# Shaping a helical minibinder to a bacterial cytoplasmic protein

A glycine, the one residue with no side chain, sits in a loop amid the lysines and glutamates of this binding site. The target is a bacterial cytoplasmic protein, or possibly one domain of it, and the binder is a helical miniprotein of 94 residues. Every structure and outcome here is computed, and no binding has been measured.

Target sequence: MNKIAFFAFKEEPMCFIHVLLNALDAAEKGLEVKVVLEGASTKLIPELFSEKSVLYNLFQKCLEKNLIAGVCKACAQKMGTLEVAKEKGLEILEDMYGHAGMANFIKKGYTIITL

Starting binder: NLREKVKDYRNFTRRLRNKVRQKRKEKGLSRRQRRVLRRARRILRRVKRALKILKRIVKKKGLSKGIEKIIRAILKIIFAILQAIRKALRKAFN

Predicted starting complex, target first:
């Protein structure tokens, strides 16, 4: 059974929407899926919880299916979105010198896809 | 504001409850894992009930500053409980 961990780095909503779509599609097709927000994508965190955002409904679907593994602590801190992430109940990942690392996912059998 | 915090914590609670439900359906759970899930479910049900009451209270107009201060203190405790449950689940299933 294939496991996929999508690591999202880009801040552009049009790029990020495809991360969410691929995660939902892969999960629907029986894959084990996780999404990690890293780098500039952590800038999107407040927007992801805004009902006005084009990303909102897809992100809510991902949350309901437990597909969001977490957000990079150091990245969210640099982008000024860490406190929003905590308040909204997102997991904060810091296993790689304060950043969200790929190695623990690889050890658990995940294929890493960066977007 | 208090209404937004109550909404956020209700959503956080719902997501944790869904996660517990999902994990309870897994095969091969250890006795420790089952105990953690059972305790988490019990606590989260109480948190859900408390947040429902707080939702009704914060909808009221004209809340005194004293009542708002009490509600903020309760929400801090609820958030700490939710964080502790998330940590316990991570530790049990890591």
């Amino acid at each position: 059974m294939n496991k996929i961990a999508f690591f999202a780095f880009k801040e552009e909503p049009m790029c990020f929407i495809h991360v969410l779509l691929n995660a939902l599609d892969a999960a629907e097709k029986g894959l084990e899926v996780k999404v990690v927000l890293e780098g500039a994508s952590t800038k999107l965190i407040p927007e992801l919880f805004s009902e006005k955002s084009v990303l909102y409904n897809l992100f809510q679907k991902c949350l309901e299916k437990n597909l969001i593994a977490g957000v990079c602590k150091a990245c969210a801190q640099k982008m000024g979105t860490l406190e929003v992430a905590k308040e909204k109940g997102l997991e904060i990942l810091e296993d790689m010198y304060g950043h969200a690392g790929m190695a623990n996912f690889i050890k658990k059998g995940y294929t890493i896809i960066t977007l | 504001n208090l209404r937004e915090k109550v909404k956020d914590y209700r959503n956080f609670t719902r997501r944790l409850r869904n996660k517990v439900r999902q994990k309870r359906k897994e095969k091969g759970l250890s006795r420790r894992q089952r105990r953690v899930l059972r305790r988490a479910r019990r606590i989260l049900r109480r948190v859900k009930r408390a947040l429902k009451i707080l939702k009704r209270i914060v909808k009221k107009k004209g809340l005194s500053k004293g009542i708002e201060k009490i509600i903020r203190a309760i929400l801090k405790i609820i958030f700490a409980i939710l964080q502790a449950i998330r940590k316990a689940l991570r530790k049990a299933f890591n």

The binder's first and third helices face the target's Leu63 to Asn66 and Lys86 to Glu91 stretches. All replacements are in the binder. Each mutant is made from and compared with the current lead, the best design up to that point.

## 1. What does Phe12Trp + Arg15Trp do to the starting design?

Prediction: The pair destabilizes the complex. In the starting binder, Phe12 rests on target Gly89, while Arg15 lies against target Leu63 and hydrogen bonds to the Lys88 backbone. Tryptophan adds bulk at both positions, but the mutant cannot be placed reliably, so neither ring can be judged alone.

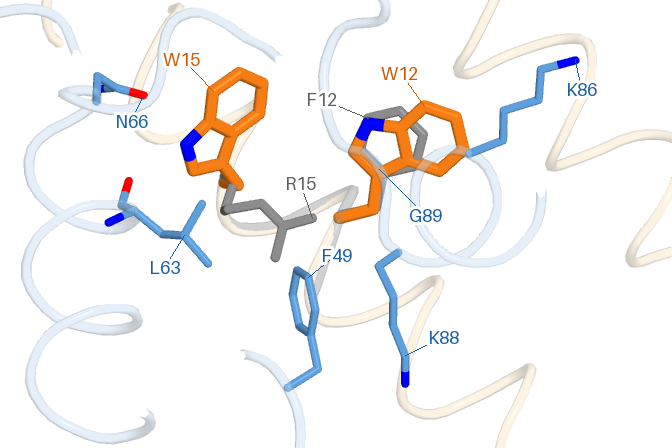
Arg15Trp and Phe12Trp laid onto the earlier pose near target Phe49, Leu63, Lys88 and Gly89, with old side chains gray, new ones orange and target residues blue. Dashes in these pictures mark polar contacts in a single prediction; the text follows the consensus of the predictions, so the two can differ.

## 2. How does Asp8Glu + Lys19Arg + Lys23Tyr fare?

Prediction: This mutant stabilizes the complex and becomes the current lead. Glu8 keeps the salt bridge to target Lys88, and position 23 has no steady partner before or after. Arg19 retains lysine's bridge to target Glu91 while also packing against and hydrogen bonding to target Asn66. Its broad guanidinium group plausibly serves both partners, though the replacement is not tested alone.

Elsewhere, the binder gains hydrogen bonds to target Lys86, Ile92 and Lys108, while its Glu4 bridge to target Lys88 and Tyr9 bond to target Glu87 lapse.

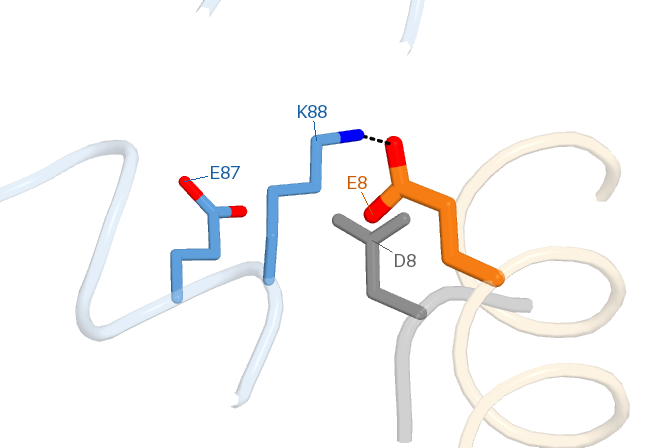
Asp8Glu beside target Glu87 and Lys88.

## 3. What follows from Tyr9Phe + Phe79Met?

Prediction: The complex is destabilized. In the current lead, Tyr9 has no steady contact and Phe79 leans on target Glu87. Methionine trades that flat ring for a flexible chain, which may fit less well, but the mutant's pose is too uncertain to tell.

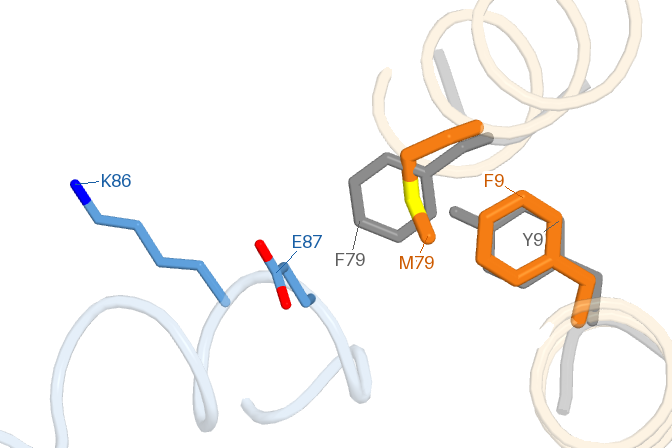
Phe79Met and Tyr9Phe near target Lys86 and Glu87.

## 4. What is the effect of Phe12Ser + Arg86Lys?

Prediction: Strong destabilization results, with no dependable pose. Serine removes the ring covering target Gly89. Arg86 packs against target Glu91 and forms a salt bridge with it; lysine keeps the charge but may lack the reach and bonding geometry of arginine.

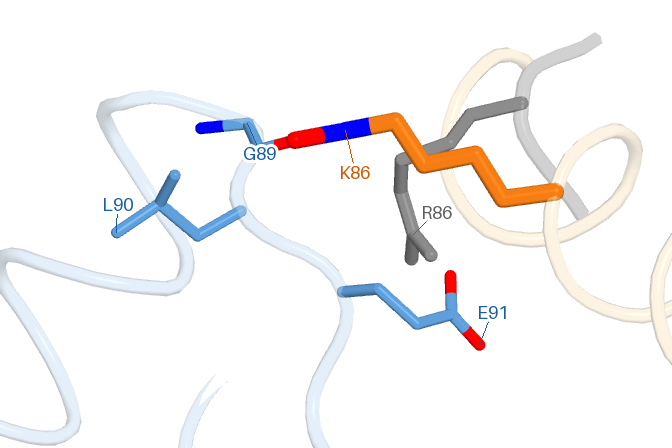
Arg86Lys near target Gly89, Leu90 and Glu91.

## 5. How does Phe12Trp + Tyr23Asp compare with the current lead?

Prediction: It destabilizes the complex greatly, and the binder's placement becomes uncertain. Position 12 stays aromatic, as it is over target Gly89 in the current lead, and Tyr23 has no steady contact to lose. The contacts leave this result unexplained.

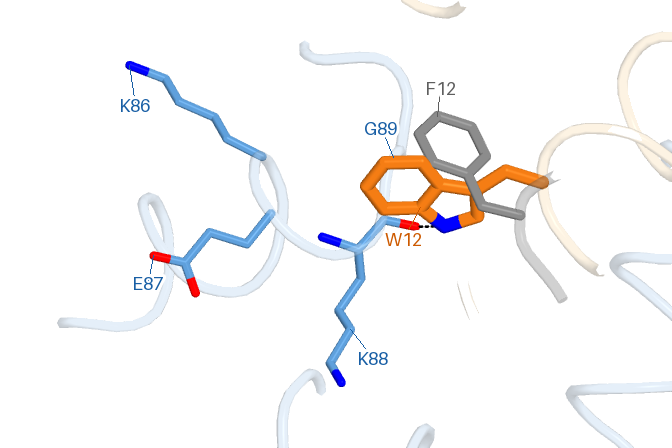
Phe12Trp near target Lys86, Glu87, Lys88 and Gly89.

## 6. What happens with Asn18Asp + Arg90Asn?

Prediction: The complex is heavily destabilized, and no trustworthy pose emerges. Asn18 only grazes target Glu64, but Arg90 bridges to target Glu91 and hydrogen bonds to the Ile92 backbone. Adding an acid near one glutamate and removing a base from another probably worsens the charge match.

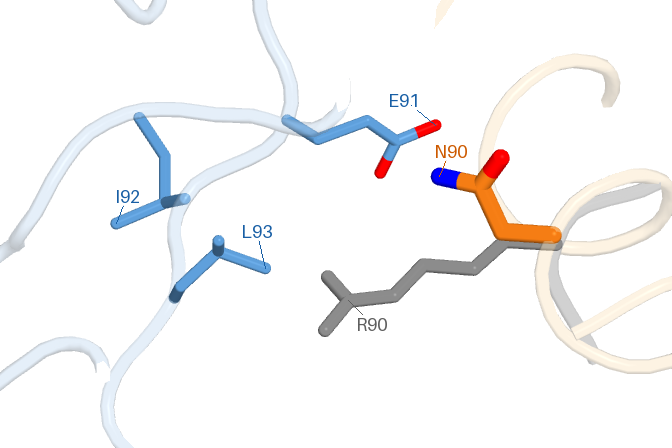
Arg90Asn laid onto the earlier pose beside target Glu91, Ile92 and Leu93.

## 7. What does Phe79Lys + Arg86Asn change?

Prediction: These replacements sharply destabilize the complex. The binder gives up both the ring against target Glu87 and the Arg86 bridge to target Glu91. Lysine could in principle pair with Glu87, but the modelled pose is too doubtful to show any such compensation.

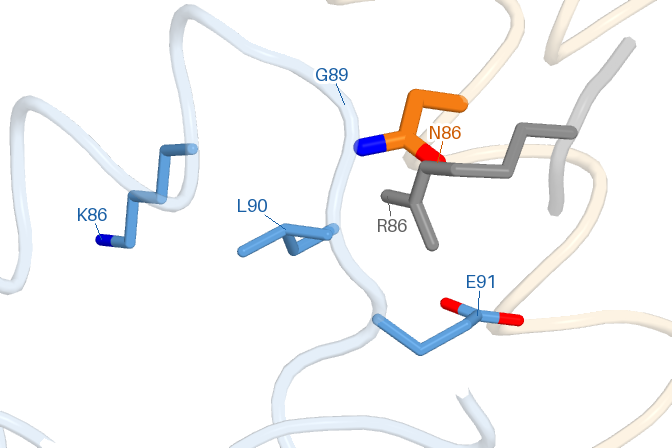
Arg86Asn near target Gly89, Leu90 and Glu91.

## 8. Where does Glu8Asp + Phe12Trp leave the design?

Prediction: The complex is stabilized, and this mutant is the new current lead. Asp8, the starting residue, bridges to target Lys88 just as glutamate does. Trp12 takes over from phenylalanine on target Gly89, where the lack of a side chain lets a broad ring approach the backbone. Binder Tyr9 regains its bond to target Glu87, while binder Gln83 loses its bond to target Lys86.

Trp12 also appears in destabilizing mutants 1 and 5, so the accompanying residues seem to matter.

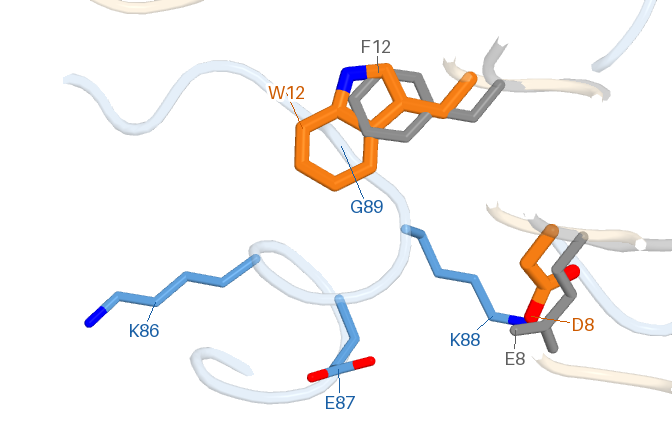
Glu8Asp and Phe12Trp beside target Glu87, Lys88 and Gly89.

## 9. What comes of Trp12Ser + Gln22Asn?

Prediction: Stability is essentially unchanged, and the current lead stays. Ser12 exchanges packing on target Gly89 for a hydrogen bond to the Lys88 backbone, and the shorter Asn22 loses a faint touch on target Asn66. Binder Lys5 now bridges to target Glu87 and binder Arg86 settles against Gly89, while binder Phe79 leaves Glu87. These exchanges may balance, suggesting that a ring at position 12 is not essential.

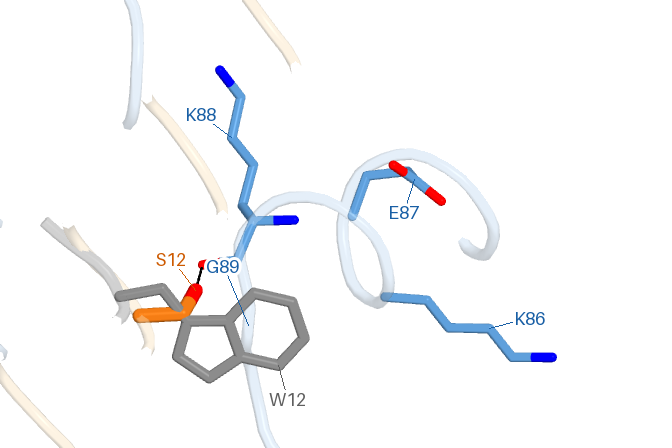
Trp12Ser near target Lys88 and Gly89.

## 10. How does the complex respond to Tyr9Asn + Arg86Ser?

Prediction: It is markedly destabilized. Asn9 loses tyrosine's hydrogen bond to target Glu87, probably for lack of length. Ser86 still hydrogen bonds to target Glu91, but arginine's salt bridge and packing are gone. A new bond from binder Trp12 to the target's Gly89 backbone apparently cannot make up for these losses.

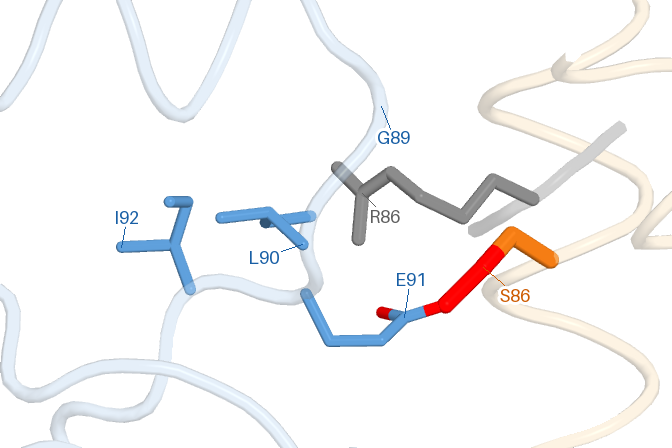
Arg86Ser near target Gly89, Leu90, Glu91 and Ile92.

## 11. What does Glu4Gln + Arg15Trp bring?

Prediction: The mutant stabilizes the complex and takes over as the current lead. Position 4 merely brushes target Lys88 in either form. Trp15 gives up arginine's bond to the target's Lys88 backbone, but extends its packing from Leu63 to Phe49 and Glu64. Binder Asn18 also gains a bond to the Glu64 backbone.

An indole suits this partly hydrophobic patch and is the likelier contributor. Mutant 1 carries the same ring, however, so any benefit seems to depend on the rest of the binder.

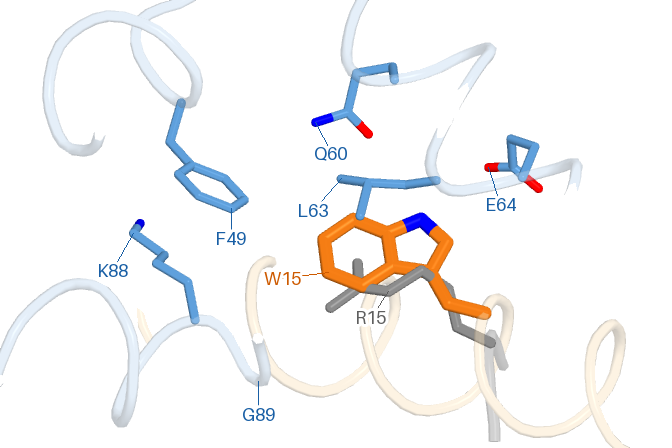
Arg15Trp beside target Phe49, Leu63 and Glu64.

## 12. What is the outcome of Ala50Ile + Lys69Ala?

Prediction: The pair neither stabilizes nor destabilizes the complex appreciably, and is not kept. Position 50 in the second helix and position 69 in the third make no steady target contact before or after, which fits the neutral result.

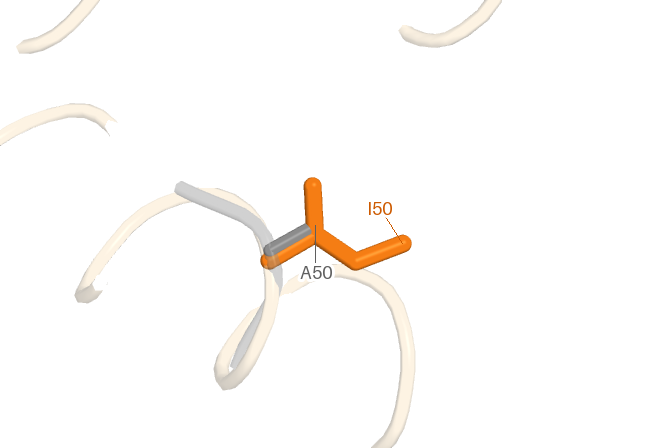
Ala50Ile, with no target residue close enough to be drawn.

## 13. How does Arg14Lys + Arg19Gln perform?

Prediction: A large destabilization follows, leaving the pose in doubt. In the current lead, Arg14 packs against and bridges to target Glu64, while Arg19 links target Asn66 and Glu91. Lysine preserves the charge at position 14, but neutral glutamine cannot form a salt bridge at 19. Either replacement could contribute.

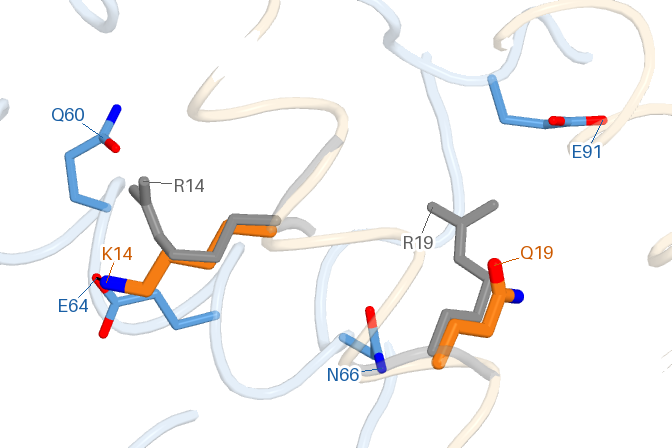
Arg19Gln and Arg14Lys near target Glu64, Asn66 and Glu91.

## 14. What results from Tyr9Lys + Asn18Ile + Gln22Lys?

Prediction: Together they destabilize the complex severely. Lys9 forms a salt bridge with target Glu87 in place of tyrosine's hydrogen bond and packing. Ile18 cannot reproduce asparagine's bonds to the side chain and backbone of target Glu64. Lys22 only skims target Lys65 and Asn66, losing glutamine's bond to the latter.

Binder Trp15, Phe79 and Arg90 each shed a contact too, although binder Arg86 gains a bond to target Leu90. The new charge pair seems a poor trade for so much fit.

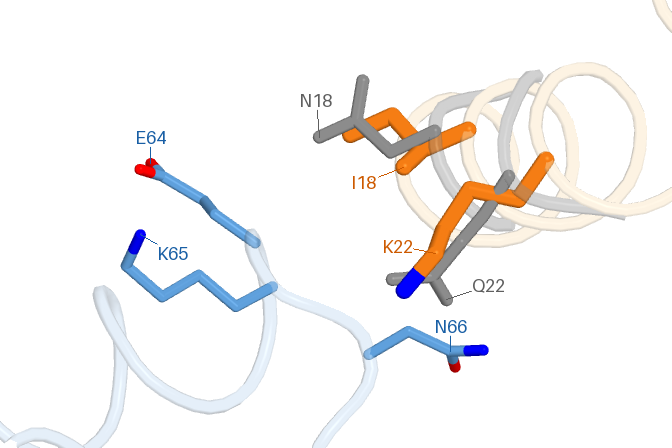
Gln22Lys and Asn18Ile near target Glu64, Lys65 and Asn66.

## 15. What does Asp8Asn + Arg19Met + Phe79Tyr do?

Prediction: The complex is greatly destabilized and has no reliable pose. Asn8 lacks the charge that pairs with target Lys88, and Met19 lacks the group that binds target Asn66 and Glu91. Tyr79 adds a hydroxyl to the ring that lies on target Glu87. Losing salt bridges on both sides is a plausible cause.

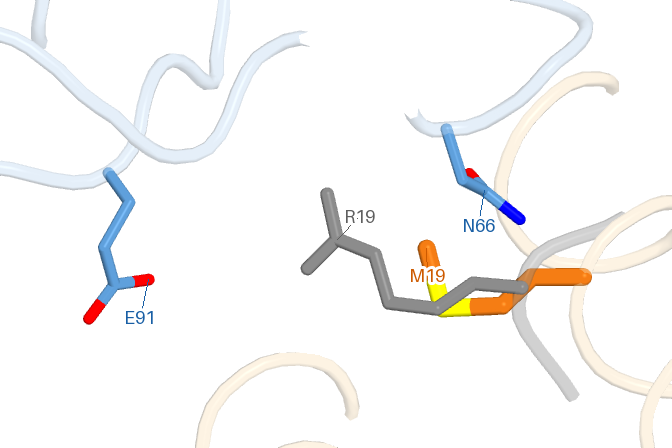
Arg19Met near target Asn66 and Glu91.

## 16. How does Trp12Thr + Arg14Tyr turn out?

Prediction: This combination strongly destabilizes the complex. Thr12 still packs on target Gly89 and adds a bond to the Lys88 backbone, while Tyr14 hardly reaches target Glu64. Binder Lys5, Phe79 and Arg86 shift contacts much as in mutant 9, and binder Arg90 releases target Ile92. Since a small residue at position 12 is tolerated in that mutant, the lost Arg14 salt bridge is the stronger suspect.

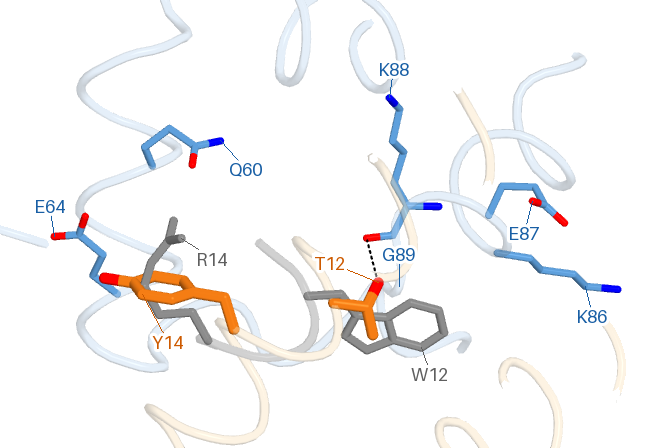
Trp12Thr and Arg14Tyr near target Glu64, Lys88 and Gly89.

## 17. What is expected of Arg90Glu + Asn94Leu?

Prediction: Destabilization is pronounced, and the binder's position is unresolved. Glu90 puts a negative charge where arginine engages target Glu91 and the Ile92 backbone, so repulsion is likely. Binder Asn94 bonds to target Lys108 through its backbone, which leucine could in principle also do.

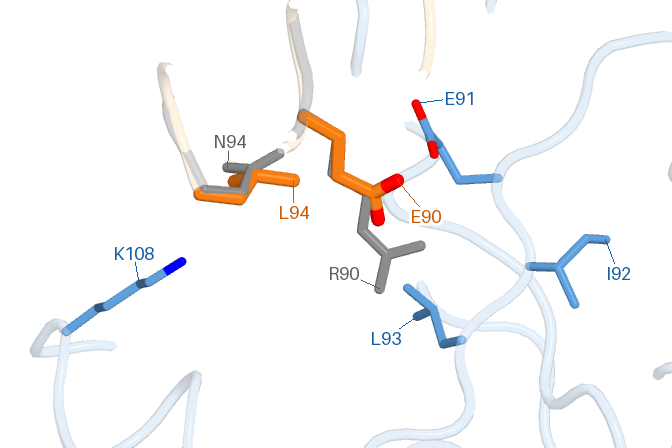
Arg90Glu and Asn94Leu laid onto the earlier pose near target Glu91, Ile92 and Lys108.

## 18. What effect does Tyr9Phe + Arg14Gln have?

Prediction: It destabilizes the complex substantially, with no credible pose. Phe9 lacks the hydroxyl that bonds to target Glu87, and Gln14 lacks the charge that pairs with target Glu64. Both losses may count, since each target glutamate is deprived of a partner.

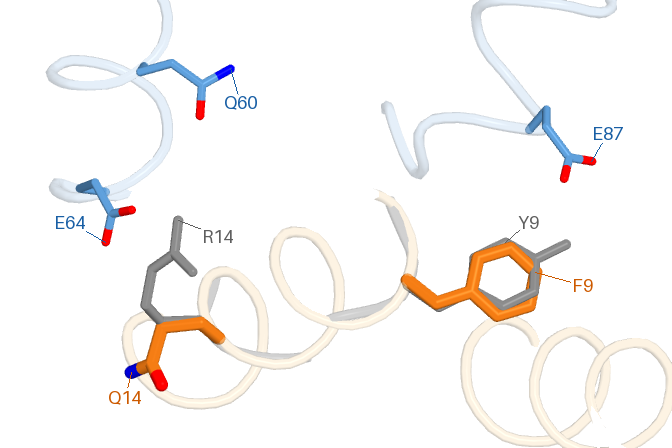
Tyr9Phe and Arg14Gln laid onto the earlier pose near target Glu64 and Glu87.

## 19. How does Gln22Arg + Tyr23Trp affect the complex?

Prediction: The complex is destabilized by a wide margin, and the pose is uncertain. In the current lead, Gln22 hydrogen bonds to target Asn66, which Tyr23 just brushes. Larger side chains may crowd this edge, and a positive charge near target Lys65 may be unwelcome, as with Lys22 in mutant 14.

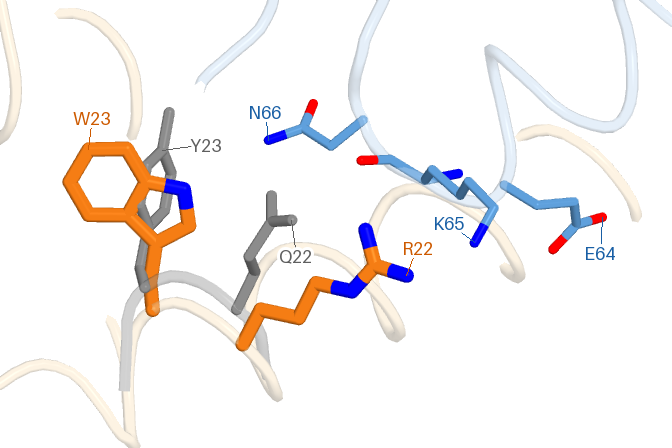
Gln22Arg and Tyr23Trp laid onto the earlier pose near target Glu64, Lys65 and Asn66.

## Which design is best overall?

Mutant 11 is predicted to form a far more stable complex than the starting design, with a confidently modelled interface. It carries Glu4Gln + Phe12Trp + Arg15Trp + Lys19Arg + Lys23Tyr, with position 8 back at aspartate.

Final binder: NLRQKVKDYRNWTRWLRNRVRQYRKEKGLSRRQRRVLRRARRILRRVKRALKILKRIVKKKGLSKGIEKIIRAILKIIFAILQAIRKALRKAFN

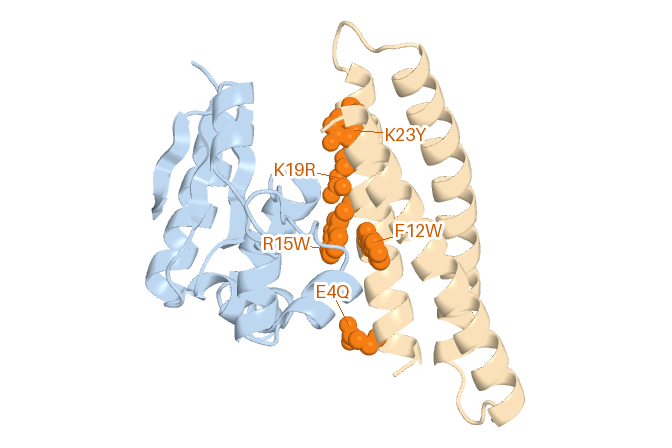
The whole final complex, with the target pale blue, the binder pale orange and side chains that differ from the start as orange spheres.

## What does this target want from a binder?

Because every mutant combines replacements, individual preferences are inferences. The predictions favor arginines at binder positions 19, 86 and 90 around target Glu91, and another at 14 against target Glu64. An acid at binder position 8 pairs with target Lys88, and binder Lys7 meets target Glu51.

Among the binder's rings, they favor Trp15 on the target's Phe49 and Leu63 patch, with Tyr9 and Phe79 against target Glu87. Binder Trp12 covers target Gly89, although serine can be tolerated there. Neutral amides at binder positions 18 and 22 suit target Glu64 and Asn66.

The predictions argue against shortening, neutralizing or reversing the charge of those arginines, and against a hydrophobic residue at 18 or a positive one at 22. Changing positions 50 and 69, away from the interface, brings no predicted gain.